The binder, an antibody Fv, covers a largely helical surface of anaerobic ribonucleoside-triphosphate reductase-activating protein from Straboviridae, where charged and polar side chains mingle with hydrophobic ones.

Target: MNFDRIYNMDVVNGKGIRVVLFVTGCNHKCDGCYNKSTWNPRNGKPYTEETENELIRLLSNPHVDGLTLTGGDPFYRTNHPVLLKLLQRVRNELPGKNVWVWTGYTLEALQSDTERCKLLPFIDVLIDGKYEKIYRLRNRFAVRTISD

Starting design: VH: DVQLQESGPSLVKPSQTLSLTCSVTGDSVKYYAWSWIRKFPGNRLEYMGYVNYGGNTEYNPSLKSRISITRDTSKNQYYLDLNSVTTEDTATYYCANNAKLYWGQGTLVTVSA VL: DIVLTQSPATLSVTPGNSVSLSCRASQSINIFLHWYQQKSHESPRLLIKYATELESGIPSRFSGSGSGTDFTLSINSVETEDFGMYFCQQNRKLPYTFGGGTKLEIK

Predicted complex (target, then binder):
Amino acid sequence: MNFDRIYNMDVVNGKGIRVVLFVTGCNHKCDGCYNKSTWNPRNGKPYTEETENELIRLLSNPHVDGLTLTGGDPFYRTNHPVLLKLLQRVRNELPGKNVWVWTGYTLEALQSDTERCKLLPFIDVLIDGKYEKIYRLRNRFAVRTISD
Amino acid sequence: DVQLQESGPSLVKPSQTLSLTCSVTGDSVKYYAWSWIRKFPGNRLEYMGYVNYGGNTEYNPSLKSRISITRDTSKNQYYLDLNSVTTEDTATYYCANNAKLYWGQGTLVTVSA
Amino acid sequence: DIVLTQSPATLSVTPGNSVSLSCRASQSINIFLHWYQQKSHESPRLLIKYATELESGIPSRFSGSGSGTDFTLSINSVETEDFGMYFCQQNRKLPYTFGGGTKLEIK
């Protein structure tokens, strides 16, 4: 997996103060929508263990509310297996940090995909890119949005 | 391969501080979250707390006035201090990695006069 | 605190038979439940993470199922090395908690 950029203390890519990971790679650009570079999976920098450790360090700040995954598509074939590992670390090391994800996939397509669906229990807010809808995952596999 | 090894006294007197060391090989204690877990006689397990990458700690509320978890990245070790122990603190103490979910071998600590 | 109730407390089985171990949570923990095996004088060994994911190097006769409040660890065709203690653990909400354990013993 490659990534374009990490923003620290961001306030525009989700609710509250965010650490934002911009991944590269997107299926939707393959249909001729690709124009310049940030959607190409070969662009950006390699995502390494050091990259993941830096994300966890930034997220450790008590003023940071959570992680946002965006850029290309977090569910692109080279991205989602790596991001599953990251989301597991966030859950295990940083309980209480929320996760926002922006995608070109519909929630329904993700729910029926045997591999990509594995990320859904770790996601608090999914912004579906085709219809730009905000879904809060409400089934027992998803994080609850209500505090009771 | 990653190994976690607990060390410290096997006998501690009531009212003293129980101090344990976890020595880590194959990973760095500066990354991930590192925890202490104890197993009482009768097989009851209690999660005691952890220290994470940012140096932040989270403690079980039942222990928060008595517990301290610290680390030394230069020695690749992290530590448990449990103050004011009683015989009810007799247990096998484990260090563990929260991210990768693996445990050390455990060390029995007996609190007795 | 989230209470994890394991049942039965002891399960006697003849090698070759299959068994199921139960863990029930006092409130929903989604998929954030893990299963450990602990044999005498050994450290706990992770078997299943996130309710259903088999840990690398664990035999395929082990499987996990469930979500929310009701979870099951299944062992198909129990082998002699499977005897020991089994614990469930939740990391959905602090403080993290463990079940009371199930002892799997030879019949």
């Amino acid at each position: 997996m490659n990534f374009d950029r990490i923003y620290n203390m961001d306030v525009v890519n989700g609710k509250g103060i965010r650490v934002v990971l911009f991944v590269t790679g997107c299926n939707h650009k393959c249909d001729g929508c690709y124009n310049k570079s940030t959607w190409n999976p070969r662009n950006g920098k390699p995502y390494t263990e050091e990259t993941e450790n830096e994300l966890i360090r930034l997220l450790s700040n008590p003023h940071v509310d959570g992680l946002t995954l965006t850029g290309g598509d977090p569910f692109y074939r080279t991205n989602h297996p790596v991001l599953l590992k990251l989301l597991q670390r966030v859950r295990n090391e940083l309980p209480g940090k929320n996760v926002w994800v922006w995608t070109g996939y519909t929630l329904e397509a993700l729910q029926s995909d045997t591999e990509r669906c594995k990320l859904l229990p770790f996601i608090d807010v999914l912004i579906d890119g085709k219809y730009e809808k905000i879904y809060r995952l409400r089934n027992r596999f998803a994080v609850r949005t209500i505090s009771d | 391969d990653v190994q976690l090894q607990e060390s410290g006294p096997s006998l501690v007197k009531p009212s003293q501080t129980l101090s344990l060391t976890c020595s880590v090989t194959g990973d760095s204690v500066k990354y991930y979250a590192w925890s202490w877990i104890r197993k009482f006689p009768g097989n009851r397990l209690e999660y005691m707390g952890y220290v994470n990458y940012g140096g932040n700690t989270e403690y079980n509320p039942s222990l928060k006035s008595r517990i301290s978890i610290t680390r030394d990245t230069s020695k690749n070790q992290y530590y448990l201090d449990l103050n004011s122990v009683t015989t009810e603190d007799t247990a096998t103490y484990y260090c563990a990695n929260n991210a990768k979910l693996y445990w050390g071998q455990g060390t029995l600590v007996t609190v007795s006069a | 605190d989230i209470v994890l109730t394991q049942s039965p407390a002891t399960l006697s089985v003849t090698p070759g038979n299959s068994v199921s171990l139960s863990c029930r949570a006092s409130q929903s923990i989604n998929i954030f439940l893990h299963w450990y095996q602990q044999k005498s004088h050994e450290s706990p060994r992770l078997l299943i993470k996130y309710a259903t994911e088999l840990e690398s190097g664990i035999p395929s006769r082990f499987s996990g199922s469930g979500s929310g409040t009701d979870f099951t660890l299944s062992i198909n065709s129990v082998e002699t090395e499977d005897f020991g203690m089994y614990f469930c653990q939740q990391n959905r909400k602090l403080p993290y908690t463990f079940g009371g354990g199930t002892k799997l013993e030879i019949k």

HC and LC mark the binder's heavy and light chains, each numbered sequentially. Every structure and outcome here comes from computation, with nothing measured in an assay. Each candidate is compared with the incumbent, the best design so far.

## HC 98 and LC 92

Problem: What does HC Asn98Ser + LC Arg92Gln do?

Solution: Predicted affinity decreases sharply. In the incumbent, HC Asn98 in CDR-H3 grazes target Asn92, and LC Arg92 in CDR-L3 sits near the like-charged target Arg91. The candidate has no reliable pose, so contacts cannot explain the loss.

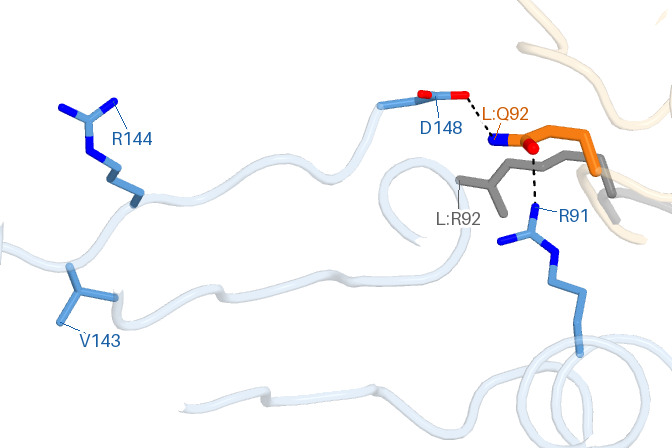
LC Arg92Gln near target Arg91 and Asp148, with the old side chain gray, the new orange and target residues blue. Only one of the repeated predictions is pictured each time, with dashes for its possible hydrogen bonds; a bond that most other predictions lack is treated as absent in the text.

## HC 32 and LC 92

Problem: How does HC Tyr32Met + LC Arg92Gln fare?

Solution: It is predicted to destabilize the complex greatly. HC Tyr32 in CDR-H1 hydrogen-bonds to target Glu49 and rests against Arg89 and Glu93. Methionine lacks both ring and hydroxyl, but with no dependable pose, neither change can be singled out.

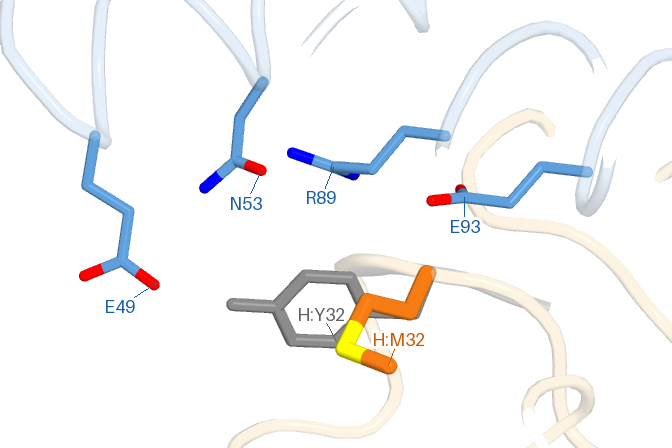
HC Tyr32Met, overlaid on the earlier pose, near target Glu49, Arg89 and Glu93.

## HC 50 and LC 92

Problem: What follows from HC Tyr50Val + LC Arg92Lys?

Solution: Predicted affinity holds about level, and the incumbent stays. Valine gives up HC Tyr50's CDR-H2 contact with target Pro95. LC Lys92 gains a backbone hydrogen bond to target Arg91 and a salt bridge with Asp148, so loss and gain may cancel.

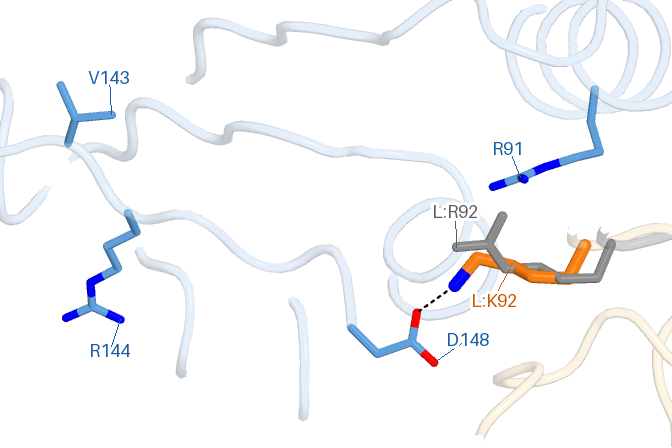
LC Arg92Lys near target Arg91 and Asp148.

## Position 50 in both chains

Problem: What about HC Tyr50Trp + LC Tyr50Phe?

Solution: Predicted affinity increases, and this becomes the incumbent. HC Trp50 still meets target Pro95. In CDR-L2, LC Phe50 keeps its ring against target Gln88 and Phe122 but loses tyrosine's hydrogen bond to Asn92, while LC Glu53 gains one to Gln88. Either change could be responsible.

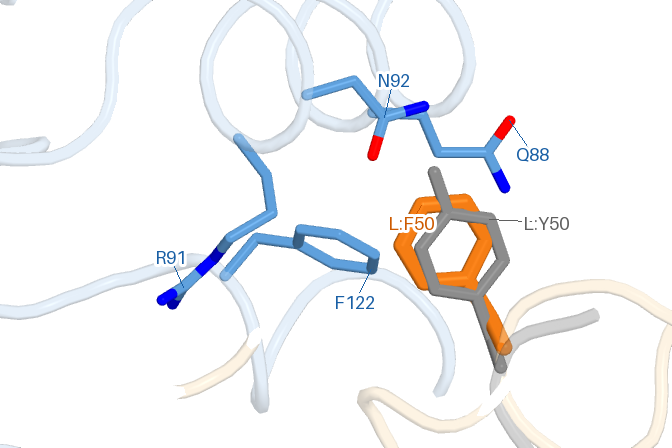
LC Tyr50Phe near target Gln88, Asn92 and Phe122.

## HC 32 and LC 50

Problem: What does HC Tyr32Met + LC Phe50Tyr do?

Solution: Predicted affinity decreases steeply, and no trustworthy pose emerges. The starting design accommodates LC Tyr50, so suspicion falls on removing the HC ring beside target Arg89, though that change is not isolated.

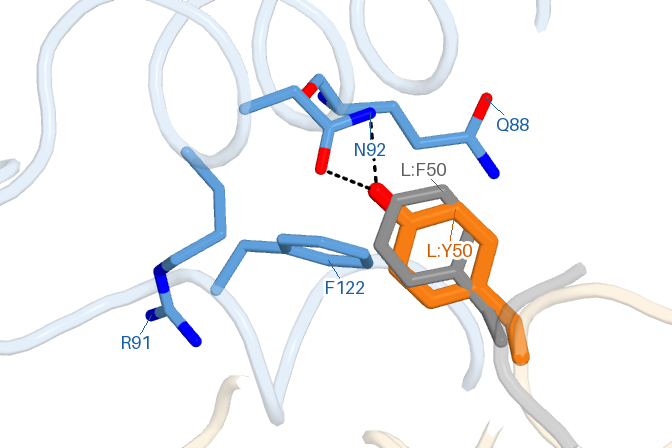
LC Phe50Tyr near target Gln88, Asn92 and Phe122.

## HC 33 and HC 50

Problem: How does HC Ala33Gly + HC Trp50Tyr compare?

Solution: The pair is predicted to stabilize the complex and is carried forward. In CDR-H1, HC Ala33's packing against target Glu93 gives way to a backbone hydrogen bond from glycine, and HC Tyr31 gains one to target Arg89. The restored HC Tyr50 still touches Pro95. Losing the methyl may let the loop settle closer, although the changes are tested together.

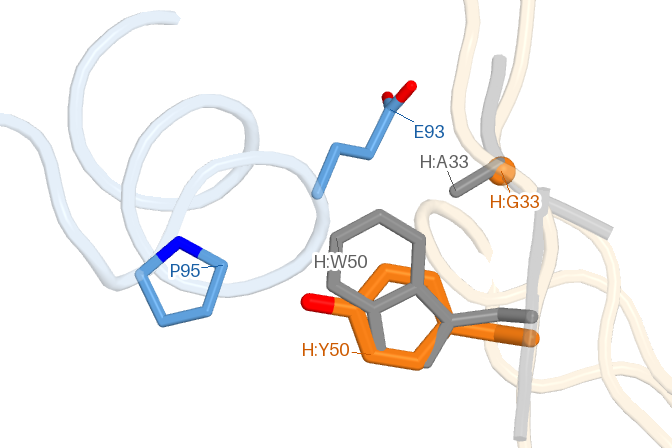
HC Trp50Tyr + HC Ala33Gly near target Glu93 and Pro95.

## HC 32

Problem: What does HC Tyr32Trp do alone?

Solution: Predicted affinity increases, giving a new incumbent. Tryptophan forfeits the hydrogen bond to target Glu49 but stays against Arg89, and LC Phe50 gains contact with target Asn92. A broad aromatic face plausibly suits arginine's flat, charged group, and appears to matter more than the hydroxyl.

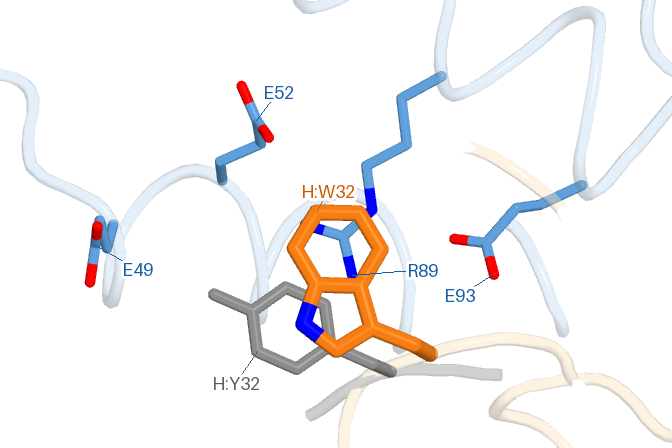
HC Tyr32Trp near target Glu49, Arg89 and Glu93.

## HC 32 and HC 52

Problem: What comes of HC Trp32Met + HC Asn52Asp?

Solution: A large decrease in predicted affinity, with no reliable pose. The ring against target Arg89 is gone. HC Asn52 in CDR-H2 only brushes target Glu93 and Leu94, but aspartate there might repel the glutamate.

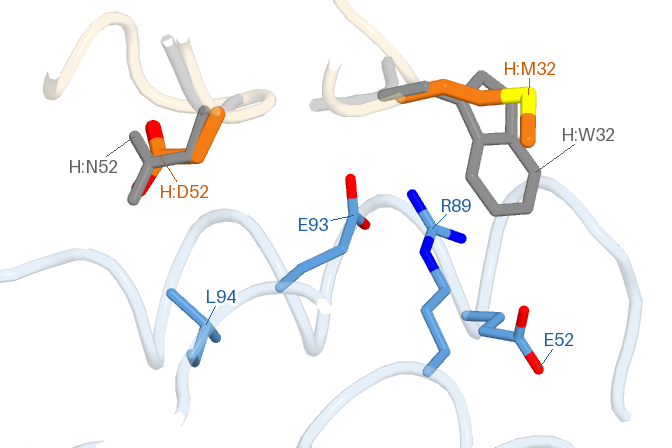
HC Trp32Met + HC Asn52Asp, overlaid on the earlier pose, near target Arg89, Glu93 and Leu94.

## HC 53 and LC 92

Problem: How does HC Tyr53Val + LC Arg92Gln fare?

Solution: It is predicted to stabilize the complex and becomes the incumbent. In CDR-H2, valine keeps tyrosine's hydrophobic contact with target Ile56 while leaving Asn53 and Arg57. LC Gln92 retains a backbone hydrogen bond to target Arg91 and replaces the like-charge pairing with another hydrogen bond. Nearby, LC Glu53 forms a salt bridge with target Lys85, though LC Lys49 also nears that positive charge.

Relieved repulsion may help, but the credit cannot be divided. Glutamine's earlier losses may reflect its partner changes or the different background.

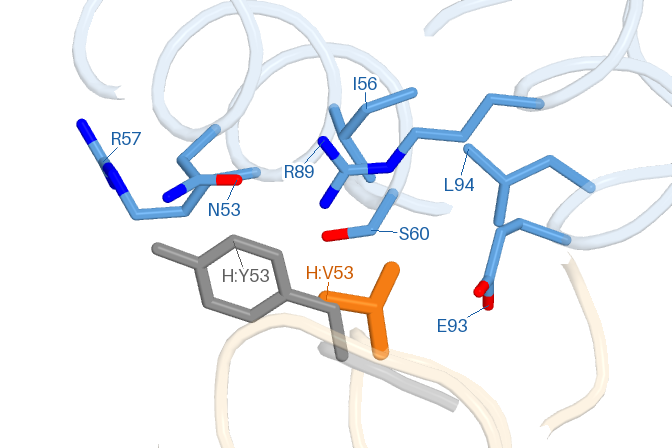
HC Tyr53Val near target Asn53, Ile56 and Arg57.

## HC 31

Problem: What does HC Tyr31Asn do?

Solution: Predicted affinity is essentially unchanged, so tyrosine stays. Both residues lie against target Asn53 and bond to Arg89 through the backbone, suggesting that this CDR-H1 position needs no ring.

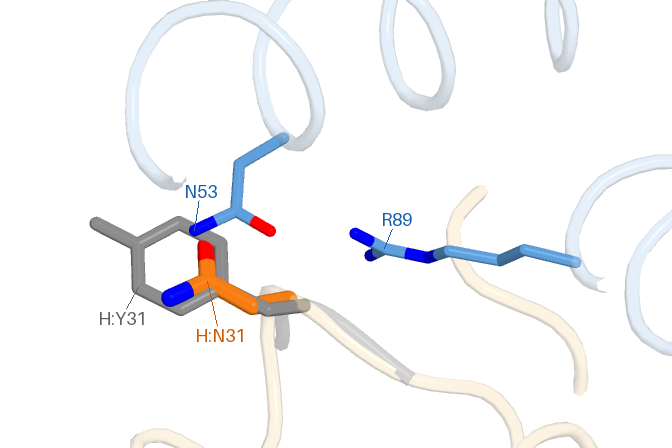
HC Tyr31Asn near target Asn53 and Arg89.

## HC 32 and LC 50 again

Problem: What about HC Trp32Met + LC Phe50Tyr?

Solution: Predicted affinity decreases. Methionine loses the packing against target Arg89 and only skims Glu93. LC Tyr50 regains its hydrogen bond to target Asn92, but HC Ala99 in CDR-H3 loses its backbone bond to that residue and its contact with Glu93. Small packing gains elsewhere apparently fail to compensate.

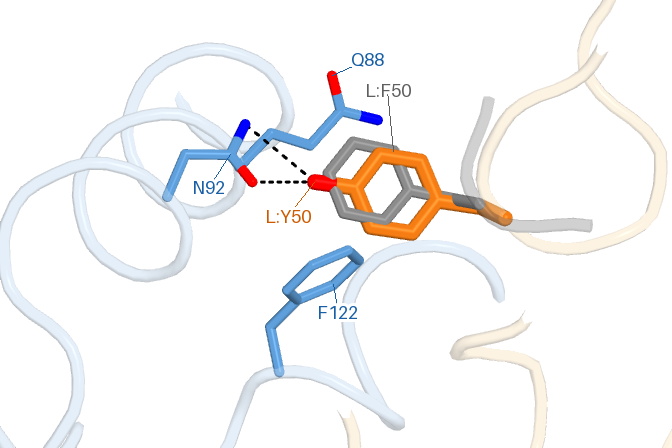
LC Phe50Tyr beside target Gln88, Asn92 and Phe122.

## HC 33 and LC 50

Problem: What follows from HC Gly33Ser + LC Phe50Val?

Solution: The pair is predicted to destabilize the complex severely. Serine keeps the backbone bond to target Glu93 and adds contacts there. Valine, however, scarcely reaches target Gln88 and Phe122 and leaves Asn92. The missing ring is the likelier cause, though serine is not cleared.

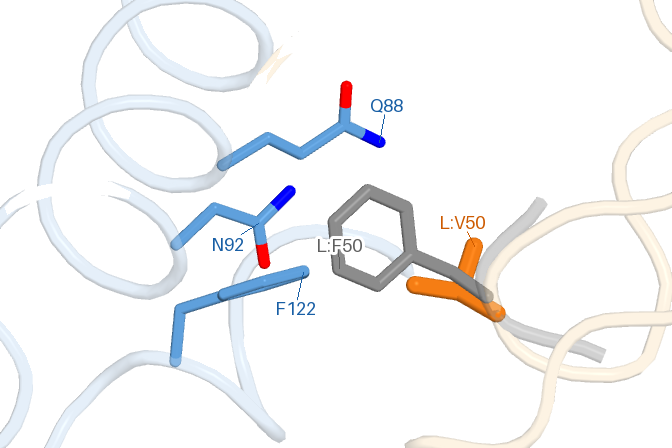
LC Phe50Val near target Gln88, Asn92 and Phe122.

## LC 32 and LC 50

Problem: How does LC Phe32Ile + LC Phe50Lys compare?

Solution: Predicted affinity decreases drastically, leaving no credible pose. LC Phe32 in CDR-L1 lies against target Arg91 and Phe122, so both rings that meet Phe122 disappear at once. Lysine also brings positive charge to an already basic patch, which may add to the loss.

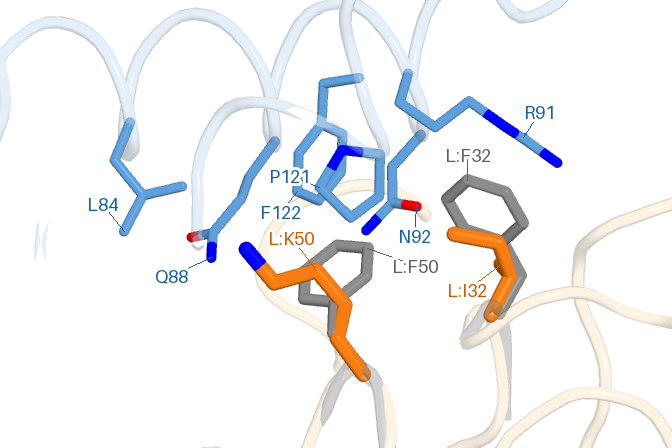
LC Phe50Lys + LC Phe32Ile, overlaid on the earlier pose, near target Gln88, Arg91 and Phe122.

## HC 97 and LC 50

Problem: What does HC Asn97Asp + LC Phe50Leu do?

Solution: It is predicted to destabilize the complex greatly. HC Asn97 in CDR-H3 grazes target Glu93, whereas aspartate makes no lasting contact, perhaps through repulsion. Leucine still meets target Gln88 and Phe122 but not Asn92, and HC Ala99 loses its hold on Asn92 and Glu93. Either change may contribute.

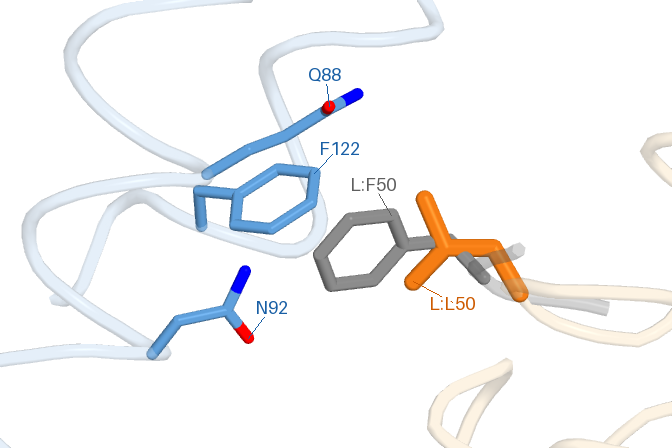
LC Phe50Leu near target Gln88, Asn92 and Phe122.

## What the target favors

The best design carries HC Tyr32Trp + HC Ala33Gly + HC Tyr53Val + LC Tyr50Phe + LC Arg92Gln. Its modelled interface is confident, and its predicted affinity is far above the start's.

Final design: VH: DVQLQESGPSLVKPSQTLSLTCSVTGDSVKYWGWSWIRKFPGNRLEYMGYVNVGGNTEYNPSLKSRISITRDTSKNQYYLDLNSVTTEDTATYYCANNAKLYWGQGTLVTVSA VL: DIVLTQSPATLSVTPGNSVSLSCRASQSINIFLHWYQQKSHESPRLLIKFATELESGIPSRFSGSGSGTDFTLSINSVETEDFGMYFCQQNQKLPYTFGGGTKLEIK

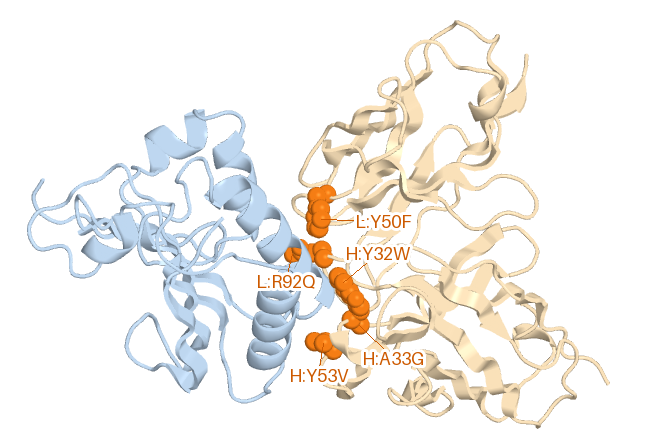
The final complex, target pale blue and binder pale orange, with side chains that differ from the start as orange spheres.

The predictions favor aromatic rings along the target helix running from Lys85 to Glu93: tryptophan at HC 32 against Arg89, and phenylalanines at LC 32 and LC 50 against Arg91, Gln88, Asn92 and neighbouring Phe122. The best design also bonds to target Glu93 and Asn92 through the backbones of small HC Gly33 and HC Ala99. It places neutral, polar LC Gln92 at target Arg91, acidic LC Glu53 at Lys85, and compact, hydrophobic HC Val53 at Ile56. HC 31 accepts tyrosine or asparagine.

The predictions argue against methionine at HC 32, non-aromatic residues at LC 50, and new acidic residues near target Glu93, although each appears only alongside another change.